# Fitting a Helical Minibinder to a YlbF Family Regulator

One glutamate on the YlbF family regulator from Eubacteriales meets two kinds of chemistry at once: in the starting complex with a 65-residue minibinder, arginines pair with its charge while a phenylalanine lies against it.

Target sequence: MTNEITEKAGLLADAIARSTELAELRSTEDVMAADLTAQQLIAELQKAQERFMKSQQENSEPSEADKKLVDEIETKVEANAAIAAYMKAQDNFTEMLDTVNSILAGAIAGSDGCSCGDDGCNSGGCDVSGCGSGGCGCGGR

Starting binder: QPSPSARRRRRRIRFLLMLLHLAIREGDERRIRELSPEIIRVAGPEAEFNRNRIILIIIVLAANQ

Structure prediction before any mutation:
Amino acid sequence: MTNEITEKAGLLADAIARSTELAELRSTEDVMAADLTAQQLIAELQKAQERFMKSQQENSEPSEADKKLVDEIETKVEANAAIAAYMKAQDNFTEMLDTVNSILAGAIAGSDGCSCGDDGCNSGGCDVSGCGSGGCGCGGR
Amino acid sequence: QPSPSARRRRRRIRFLLMLLHLAIREGDERRIRELSPEIIRVAGPEAEFNRNRIILIIIVLAANQ
Repeated sequence: MTNEITEKAGLLADAIARSTELAELRSTEDVMAADLTAQQLIAELQKAQERFMKSQQENSEPSEADKKLVDEIETKVEANAAIAAYMKAQDNFTEMLDTVNSILAGAIAGSDGCSCGDDGCNSGGCDVSGCGSGGCGCGGR
Repeated sequence: QPSPSARRRRRRIRFLLMLLHLAIREGDERRIRELSPEIIRVAGPEAEFNRNRIILIIIVLAANQ
């Protein structure tokens, strides 16, 4: 028997699957995969990343030259238009997942601002009345 | 406000996430296992929160292949 949590998780997964953010991530990935210059740059980055990780496994600290090499490759990769478009889509997608994670973390913690979220209170009420809205029972400020 | 090293770290994480996504699409389990801990290591002081975030990203990407 499927419990309520599993059913709600299925609805969330479906909403993510239909999201604009995921659609853009897939679209930009397809463009990037077909771009030969982008693929060469990704291969260079993969090699640099593997070299960097191997150096750490051998107890070598990466030199300033190694750090500069990775930085230079990442700068070059960032400048590619297909990769830049993908990276923007990735930022938006991860921002969406961060929002989902924050909602879950807030719910698990038991209270995330929903009891005293009243920024609008100060725009007119707290400054002027000072006795009702400003005193929400939150400890008086 | 963000220090140069914090901006460098965030850029590294962005690129490591791209490499992880490509590894997932290719089904390259070895690369996935190598990249996931590296992302957590680079994330620094909030590694526990970043670990949970990274796991969520992996699950969603794998589920939507």

All structures and judgments about binding here are predicted rather than measured.

That glutamate, Glu74, forms an acidic patch with target Asp71 and Glu78. The binder's first helix covers this patch and the largely nonpolar surface around target Leu45 and Met87. Its second helix passes target Met53, and its third lies along target Phe93 and Leu97. Each trial makes replacements in the parent sequence, the best binder up to that point.

## The second helix and the Met53 edge

Trial 1 is S5A+E38Q. Binder Ser5 has no lasting contact with the target, while Glu38 rests against target Met53. The pair is predicted to stabilize the complex and enters the parent sequence. Ala5 remains free, Gln38 only grazes target Gln49, Phe52 and Gln56, and binder Glu34 takes over at Met53. The contacts do not clearly explain the gain, though alanine's preference for helices may contribute.

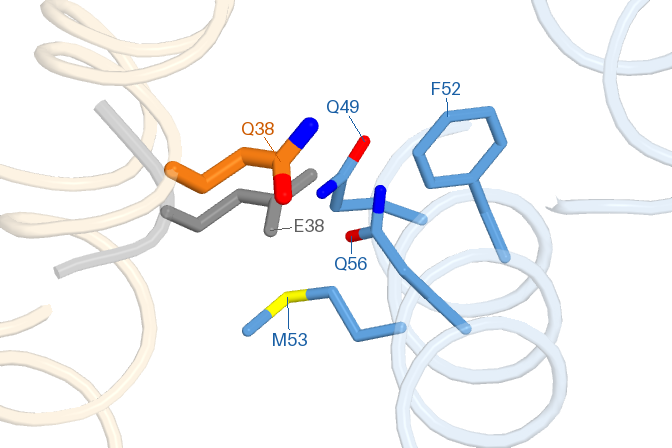
E38Q, with the old side chain gray, the new one orange, and target Gln49, Phe52, Met53 and Gln56 blue. Only one of the repeated predictions is pictured each time, with dashes for its possible hydrogen bonds; the text counts only contacts that most of the models share.

Trial 2, E34Y+R41T, replaces the glutamate now touching target Met53 and an arginine hydrogen-bonded to target Gln56. The result is a large predicted loss. Tyr34 lies against target Glu50 and Met53, but Thr41 reaches no partner. A short, branched threonine may cost both the hydrogen bond and some helix stability.

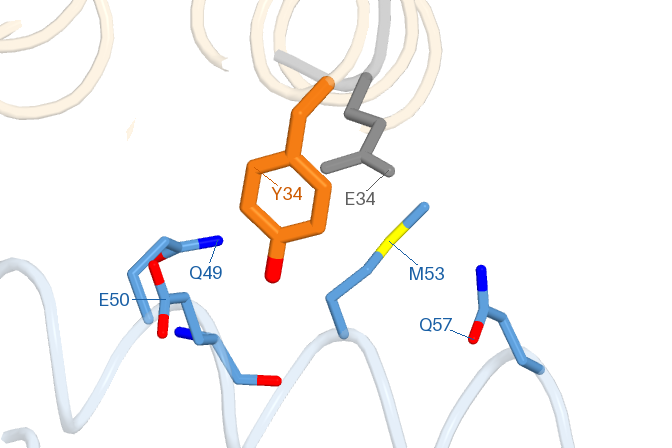
E34Y beside target Gln49, Glu50, Met53 and Gln57.

## The first helix beside the acidic patch

In trial 3, F15L+Q38E, the outgoing phenylalanine sits among target Leu45, Glu74, Val77, Glu78 and Met87, and the glutamine skims the surface near target Gln49. Predicted binding is essentially unchanged, so the parent sequence stays. Leu15 keeps Glu74 and Met87, Glu38 returns to target Met53, and binder Arg14 gains a salt bridge to Glu78, perhaps offsetting the reduced packing.

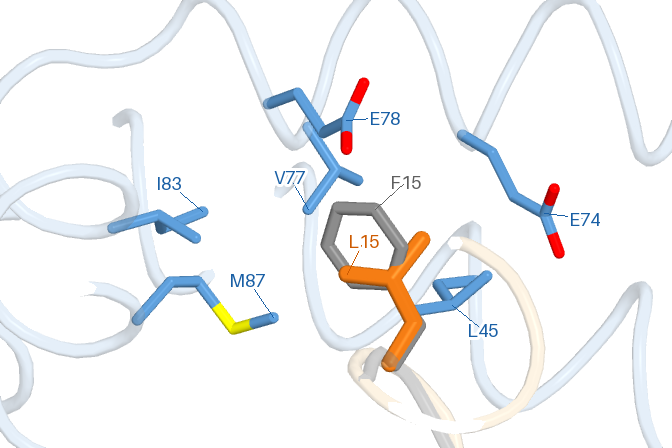
F15L among target Leu45, Glu74, Val77, Glu78 and Met87.

Trial 4 combines R8A+R14F+R31L. Binder Arg8 pairs with target Asp71, Arg14 pairs with target Asp91 and touches Met87, and Arg31 brushes target Gln46. By the model, this design is far less likely to bind. Ala8 and Leu31 lose touch with the target, while Phe14 keeps a backbone hydrogen bond to target Gln90 but sets an uncharged ring against Asp91. Lost charge pairing is a plausible cause.

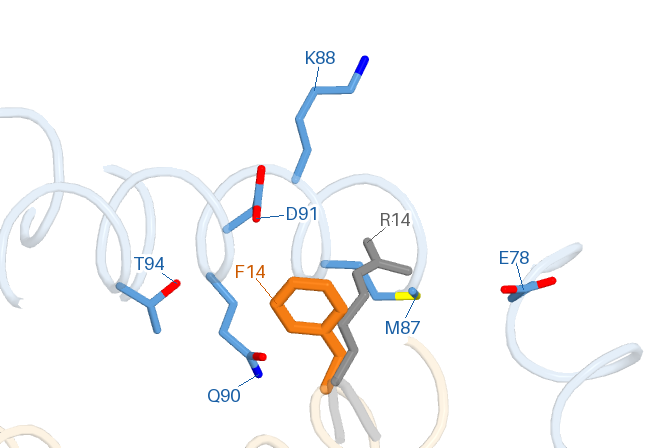
R14F near target Glu78, Met87, Gln90 and Asp91.

## The third helix at Asp98

Trial 5, F49Q+R53P, changes two binder residues that meet target Asp98, the phenylalanine by packing and the arginine by a salt bridge. The replacements are predicted to destabilize the complex. Gln49 disengages, Pro53 scarcely reaches Asp98, and binder Leu56, Val60 and Asn64 also lose contacts. Proline lacks the amide hydrogen that a helix uses, so a distorted backbone could explain the spread.

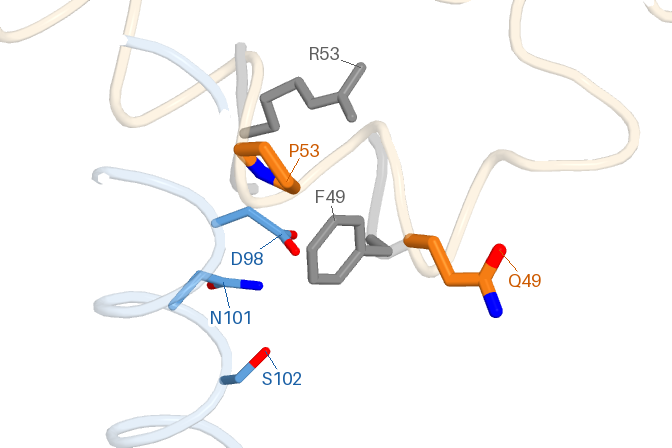
R53P and F49Q opposite target Asp98, Asn101 and Ser102.

## Along the first helix, from Asp71 to Gln90

Trial 6 makes R8E+L16P, where the arginine pairs with target Asp71 and the leucine leans on target Gln49. A large predicted loss follows. Glu8 finds no partner, Pro16 hardly meets Gln49, and binder Arg11 loses hydrogen bonds to the target. Reversing a charge beside the acidic patch and putting proline in mid-helix may both be costly.

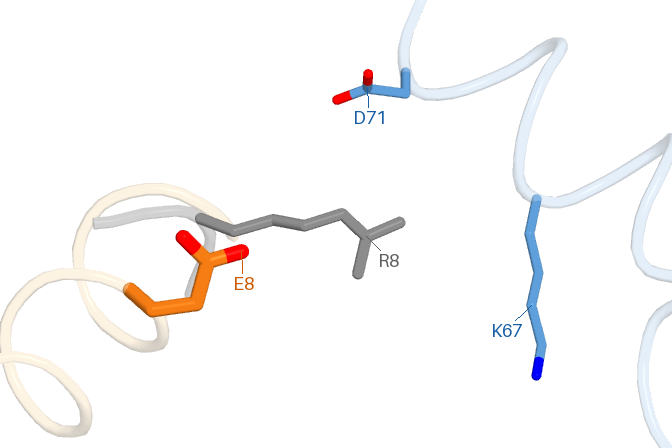
R8E near target Lys67 and Asp71.

Trial 7, F15H+Q38E, exchanges the ring lying between target Leu45, Glu74 and Met87, along with the lightly engaged glutamine of the second helix. The model finds binding about as likely as before, and neither replacement is kept. His15 preserves the ring's contacts and adds a hydrogen bond to the Glu74 backbone, while Glu38 again meets target Met53. This partly polar pocket appears to tolerate a polar ring.

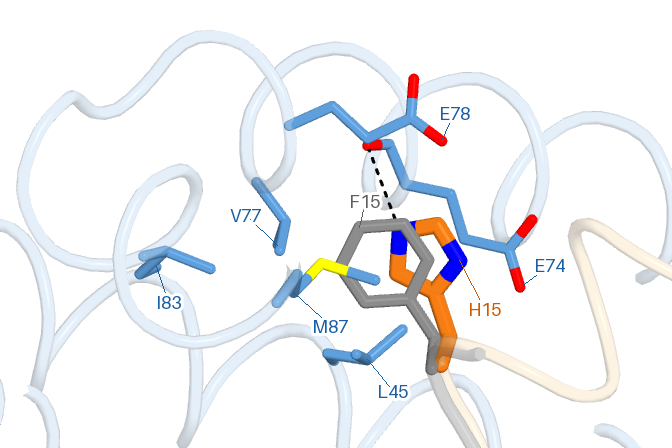
F15H among target Leu45, Glu74, Val77, Glu78 and Met87.

Trial 8 is R14M+L16D, replacing the arginine paired with target Asp91 and the leucine against target Gln49. It is predicted to destabilize the complex severely. Met14 touches Gln90 and Asp91 of the target without a salt bridge. Asp16 hydrogen-bonds to Gln49, but binder Arg12 loses its own bond there. Making this helix less positive probably suits the acidic surface poorly.

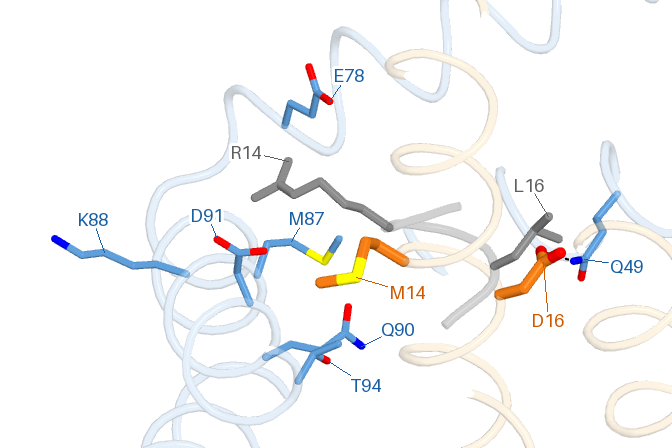
R14M and L16D with target Gln49, Met87, Gln90 and Asp91.

Trial 9 introduces M18G+N64Q. Binder Met18 nestles among target Met32, Tyr86 and Met87; Asn64 touches target Leu22 and bonds through its backbone to target Arg26. The predicted loss is large. Gly18 offers only backbone hydrogen bonds, to target Tyr86 and Gln90, and Gln64 moves to target Ala17. Glycine likely leaves a hollow and loosens the helix, although its effect is not isolated.

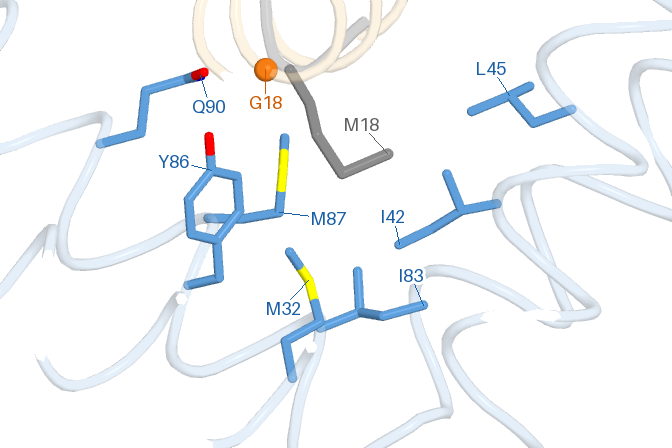
M18G facing target Met32, Tyr86, Met87 and Gln90.

Trial 10 is R11G+R14K+V60M. Binder Arg11 forms salt bridges across target Asp71, Glu74 and Glu78, Arg14 pairs with target Asp91, and Val60 fits against target Ile16, Phe93 and Leu97. Binding becomes much less likely, by the model. Lys14 retains the Asp91 bridge, whereas neither Gly11 nor Met60 holds a contact. Those two replacements are therefore the stronger suspects.

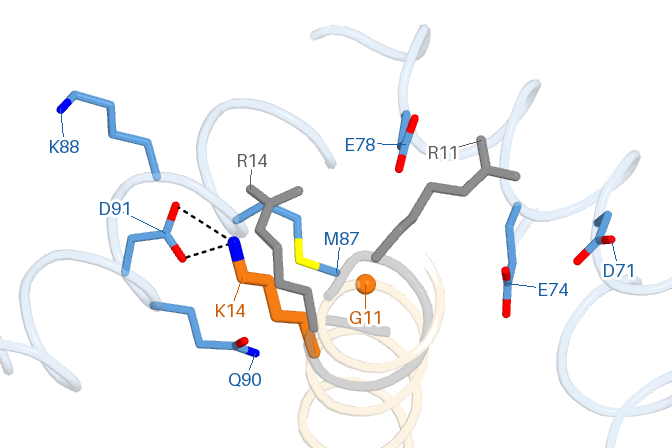
R14K and R11G with target Asp71, Glu74, Glu78 and Asp91.

## The Leu97 surface and the Gln49 flank

In trial 11, I40V+L56M, binder Ile40 has no persistent target partner and Leu56 lies on target Leu97. The outcome is a predicted gain, and both replacements join the parent sequence. Met56 keeps Leu97 and extends to target Asn101, while Val40 stays out of the interface. Methionine's flexible reach may help, but an effect of valine within the binder cannot be excluded.

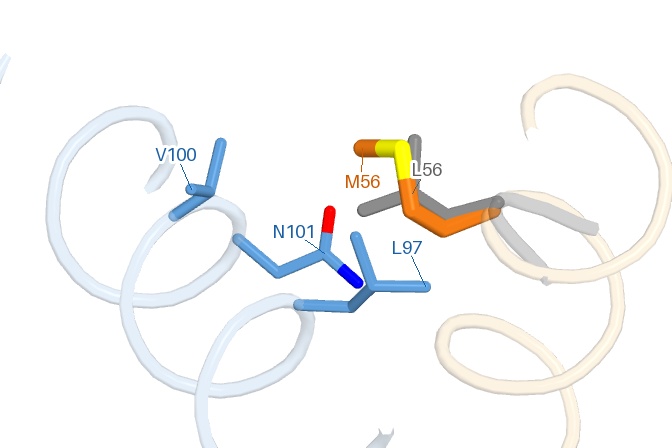
L56M beside target Leu97, Val100 and Asn101.

Trial 12 makes R12G+L19F. Binder Arg12 pairs with target Glu74, hydrogen-bonds to Gln49 and touches Val70; binder Leu19 lies against target Leu45, Gln46 and Gln49. The pair is predicted to destabilize the complex greatly. Phe19 keeps the leucine's neighbors and adds target Ile42, but Gly12 contacts nothing. Losing the arginine may outweigh the added packing, or the larger ring may itself fit poorly.

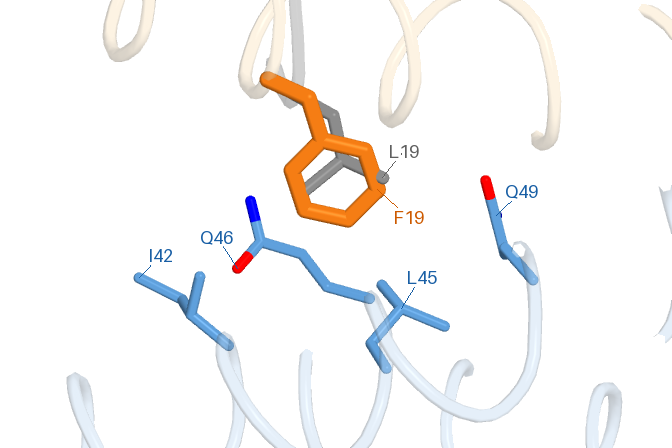
L19F against target Ile42, Leu45, Gln46 and Gln49.

Trial 13 combines F15H+F49H+N64Y. Binder Phe15 occupies the pocket beside target Glu74, Phe49 touches target Asp98, and Asn64 meets target Ala17, Leu22 and Arg26. The model rates this design less likely to bind. His15 again retains the pocket contacts and Tyr64 adds target Ala13 and Ile16, but His49 leaves Asp98. Since His15 is tolerated in trial 7, the third-helix replacements seem the likelier cause.

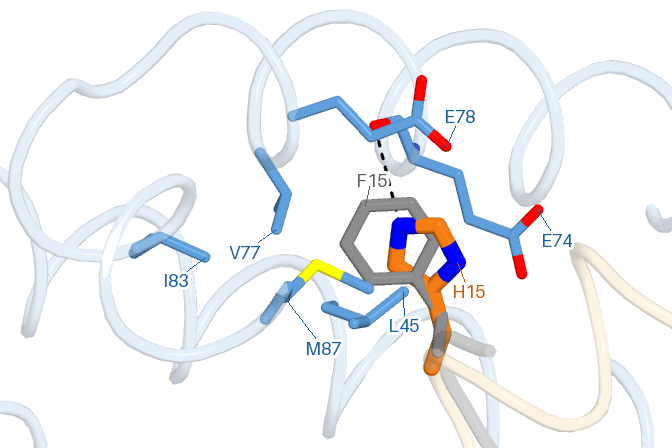
F15H with target Leu45, Glu74, Val77, Glu78 and Met87.

Trial 14, R8M+R12L+L17V, replaces an arginine now only brushing target Asp71, the arginine linking target Gln49 and Glu74, and a leucine grazing target Gln90. It brings a large predicted loss. The binder shifts, placing Met8 on target Phe52, Leu12 on target Gln49 and Met53, and Val17 on Gln90. These nonpolar contacts apparently cannot substitute for charge pairing that positions the helix.

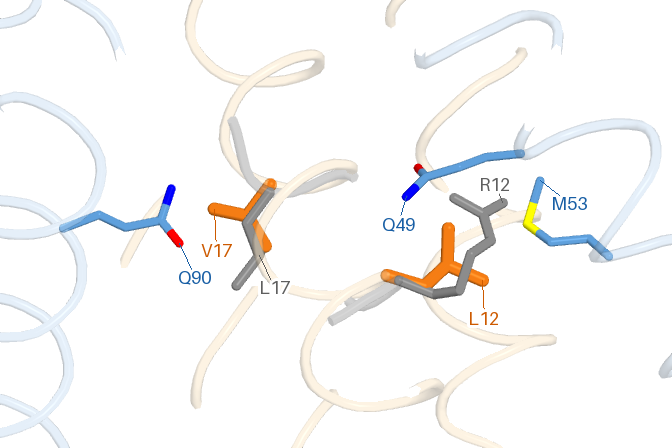
R12L and L17V near target Gln49, Met53 and Gln90, with the old binder superimposed on the new pose.

Trial 15 is F49N+M56Y, at binder positions that touch target Asp98 and target Leu97 and Asn101, respectively. The complex is predicted to be much less stable. Neither new side chain engages the target, and binder Val60 and Leu61 lose their holds on target Leu97 and Phe93. Tyrosine may be too bulky here, and removing Phe49 may further loosen the helix.

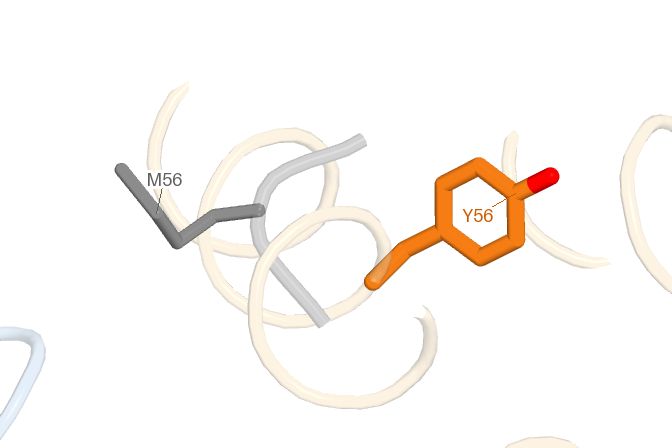
M56Y, with the old binder superimposed on the new pose and no target residue near enough to draw.

Trial 16, R12V+L19N, changes the arginine paired with target Glu74 and the leucine spanning target Leu45, Gln46 and Gln49. By the model, binding is far less likely. The binder shifts, Val12 has no partner, and Asn19 keeps only Gln46, now with a hydrogen bond. The missing salt bridge and reduced nonpolar packing probably both matter.

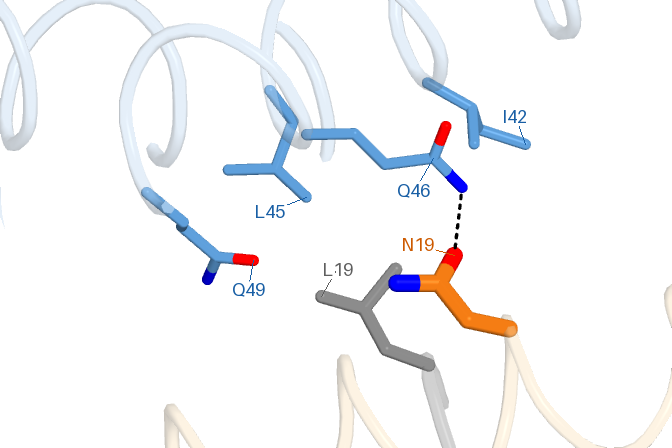
L19N beside target Ile42, Leu45, Gln46 and Gln49.

## From the Leu45 pocket to the Glu29 rim

Trial 17 makes F15L+H21I+I55R. Binder Phe15 fills the pocket by target Leu45, His21 touches target Phe93, and Ile55 has no regular target contact. Together the replacements are predicted to stabilize the complex, and all are carried forward. Leu15 meets target Leu45, Glu74 and Met87, Ile21 rests on target Gln90, and Arg55 remains unpaired. Binder Arg14 again bridges to target Glu78. Because trial 3 has both Leu15 and that bridge without a gain, Ile21 or Arg55 may supply the difference.

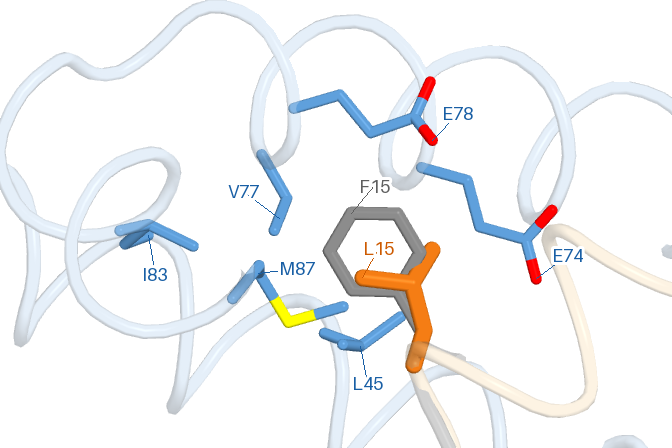
F15L surrounded by target Leu45, Glu74, Glu78, Ile83 and Met87.

Trial 18 is L17W+R25D. Binder Leu17 skims target Gln90, and Arg25 pairs with target Glu29 while lying near the like-charged target Arg26. The predicted loss is large. Asp25 pairs with Arg26 but faces Glu29, Trp17 adds little contact, and binder Arg14 loses its links to target Glu78 and Gln90. The bulky tryptophan may disturb Arg14, and aspartate is also a poor helix former.

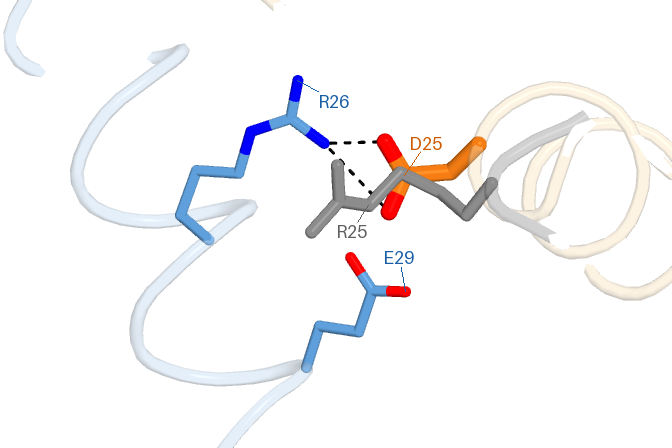
R25D beside target Arg26 and Glu29.

Trial 19, R25E+M56L, replaces the same partner of target Glu29 and the methionine on target Leu97 and Asn101. Predicted stability is about level, and the parent sequence is retained. Glu25 sits near Glu29 without a salt bridge, while Leu56 keeps the methionine's contacts and adds target Val100. Unless the two effects cancel, neither Arg25 nor Met56 seems essential.

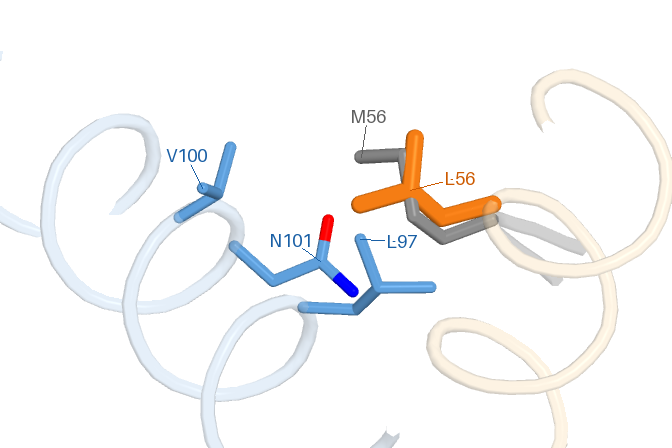
M56L against target Leu97, Val100 and Asn101.

## The whole interface

The best design comes from trial 17 and carries S5A+F15L+H21I+E38Q+I40V+I55R+L56M. By the model it is far more likely to bind than the starting binder, and its interface is predicted with confidence.

Final binder: QPSPAARRRRRRIRLLLMLLILAIREGDERRIRELSPQIVRVAGPEAEFNRNRIRMIIIVLAANQ

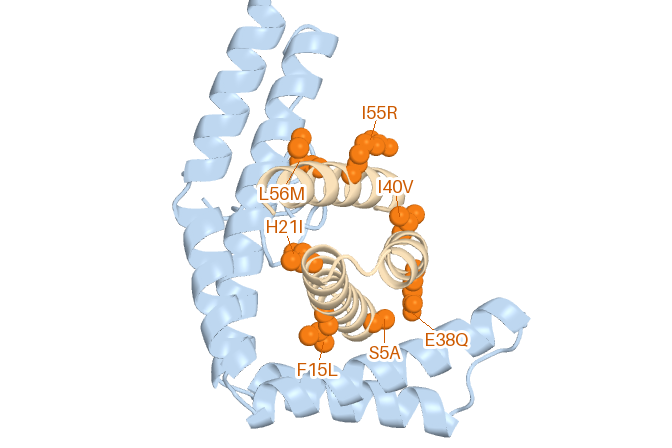
The final complex, with the target pale blue, the binder pale orange and side chains that differ from the start as orange spheres.

Since every trial combines replacements, preferences at single positions remain inferences. The predictions chiefly favor a positively charged first helix, with arginines at binder positions 8, 11, 12 and 14 facing target Asp71, Glu74, Glu78 and Asp91. Every trial that removes one brings a large predicted loss. Beside them, the model favors nonpolar Leu16, Met18 and Leu19 on the binder, covering the surface around target Leu45, Gln49 and Met87. Binder position 15 appears to accept leucine, phenylalanine or histidine, and position 25 may not need a positive charge.

On the binder's second helix, the predictions favor keeping Arg41 within reach of target Gln56. On the third, they favor Phe49 and Arg53 against target Asp98, methionine or leucine at position 56 against target Leu97, and a compact valine at position 60 against target Ile16 and Phe93. They disfavor designs that put glycine or proline within the contacting helices, strip or reverse the charges facing the acidic patch, or place tyrosine at position 56 or methionine at position 60.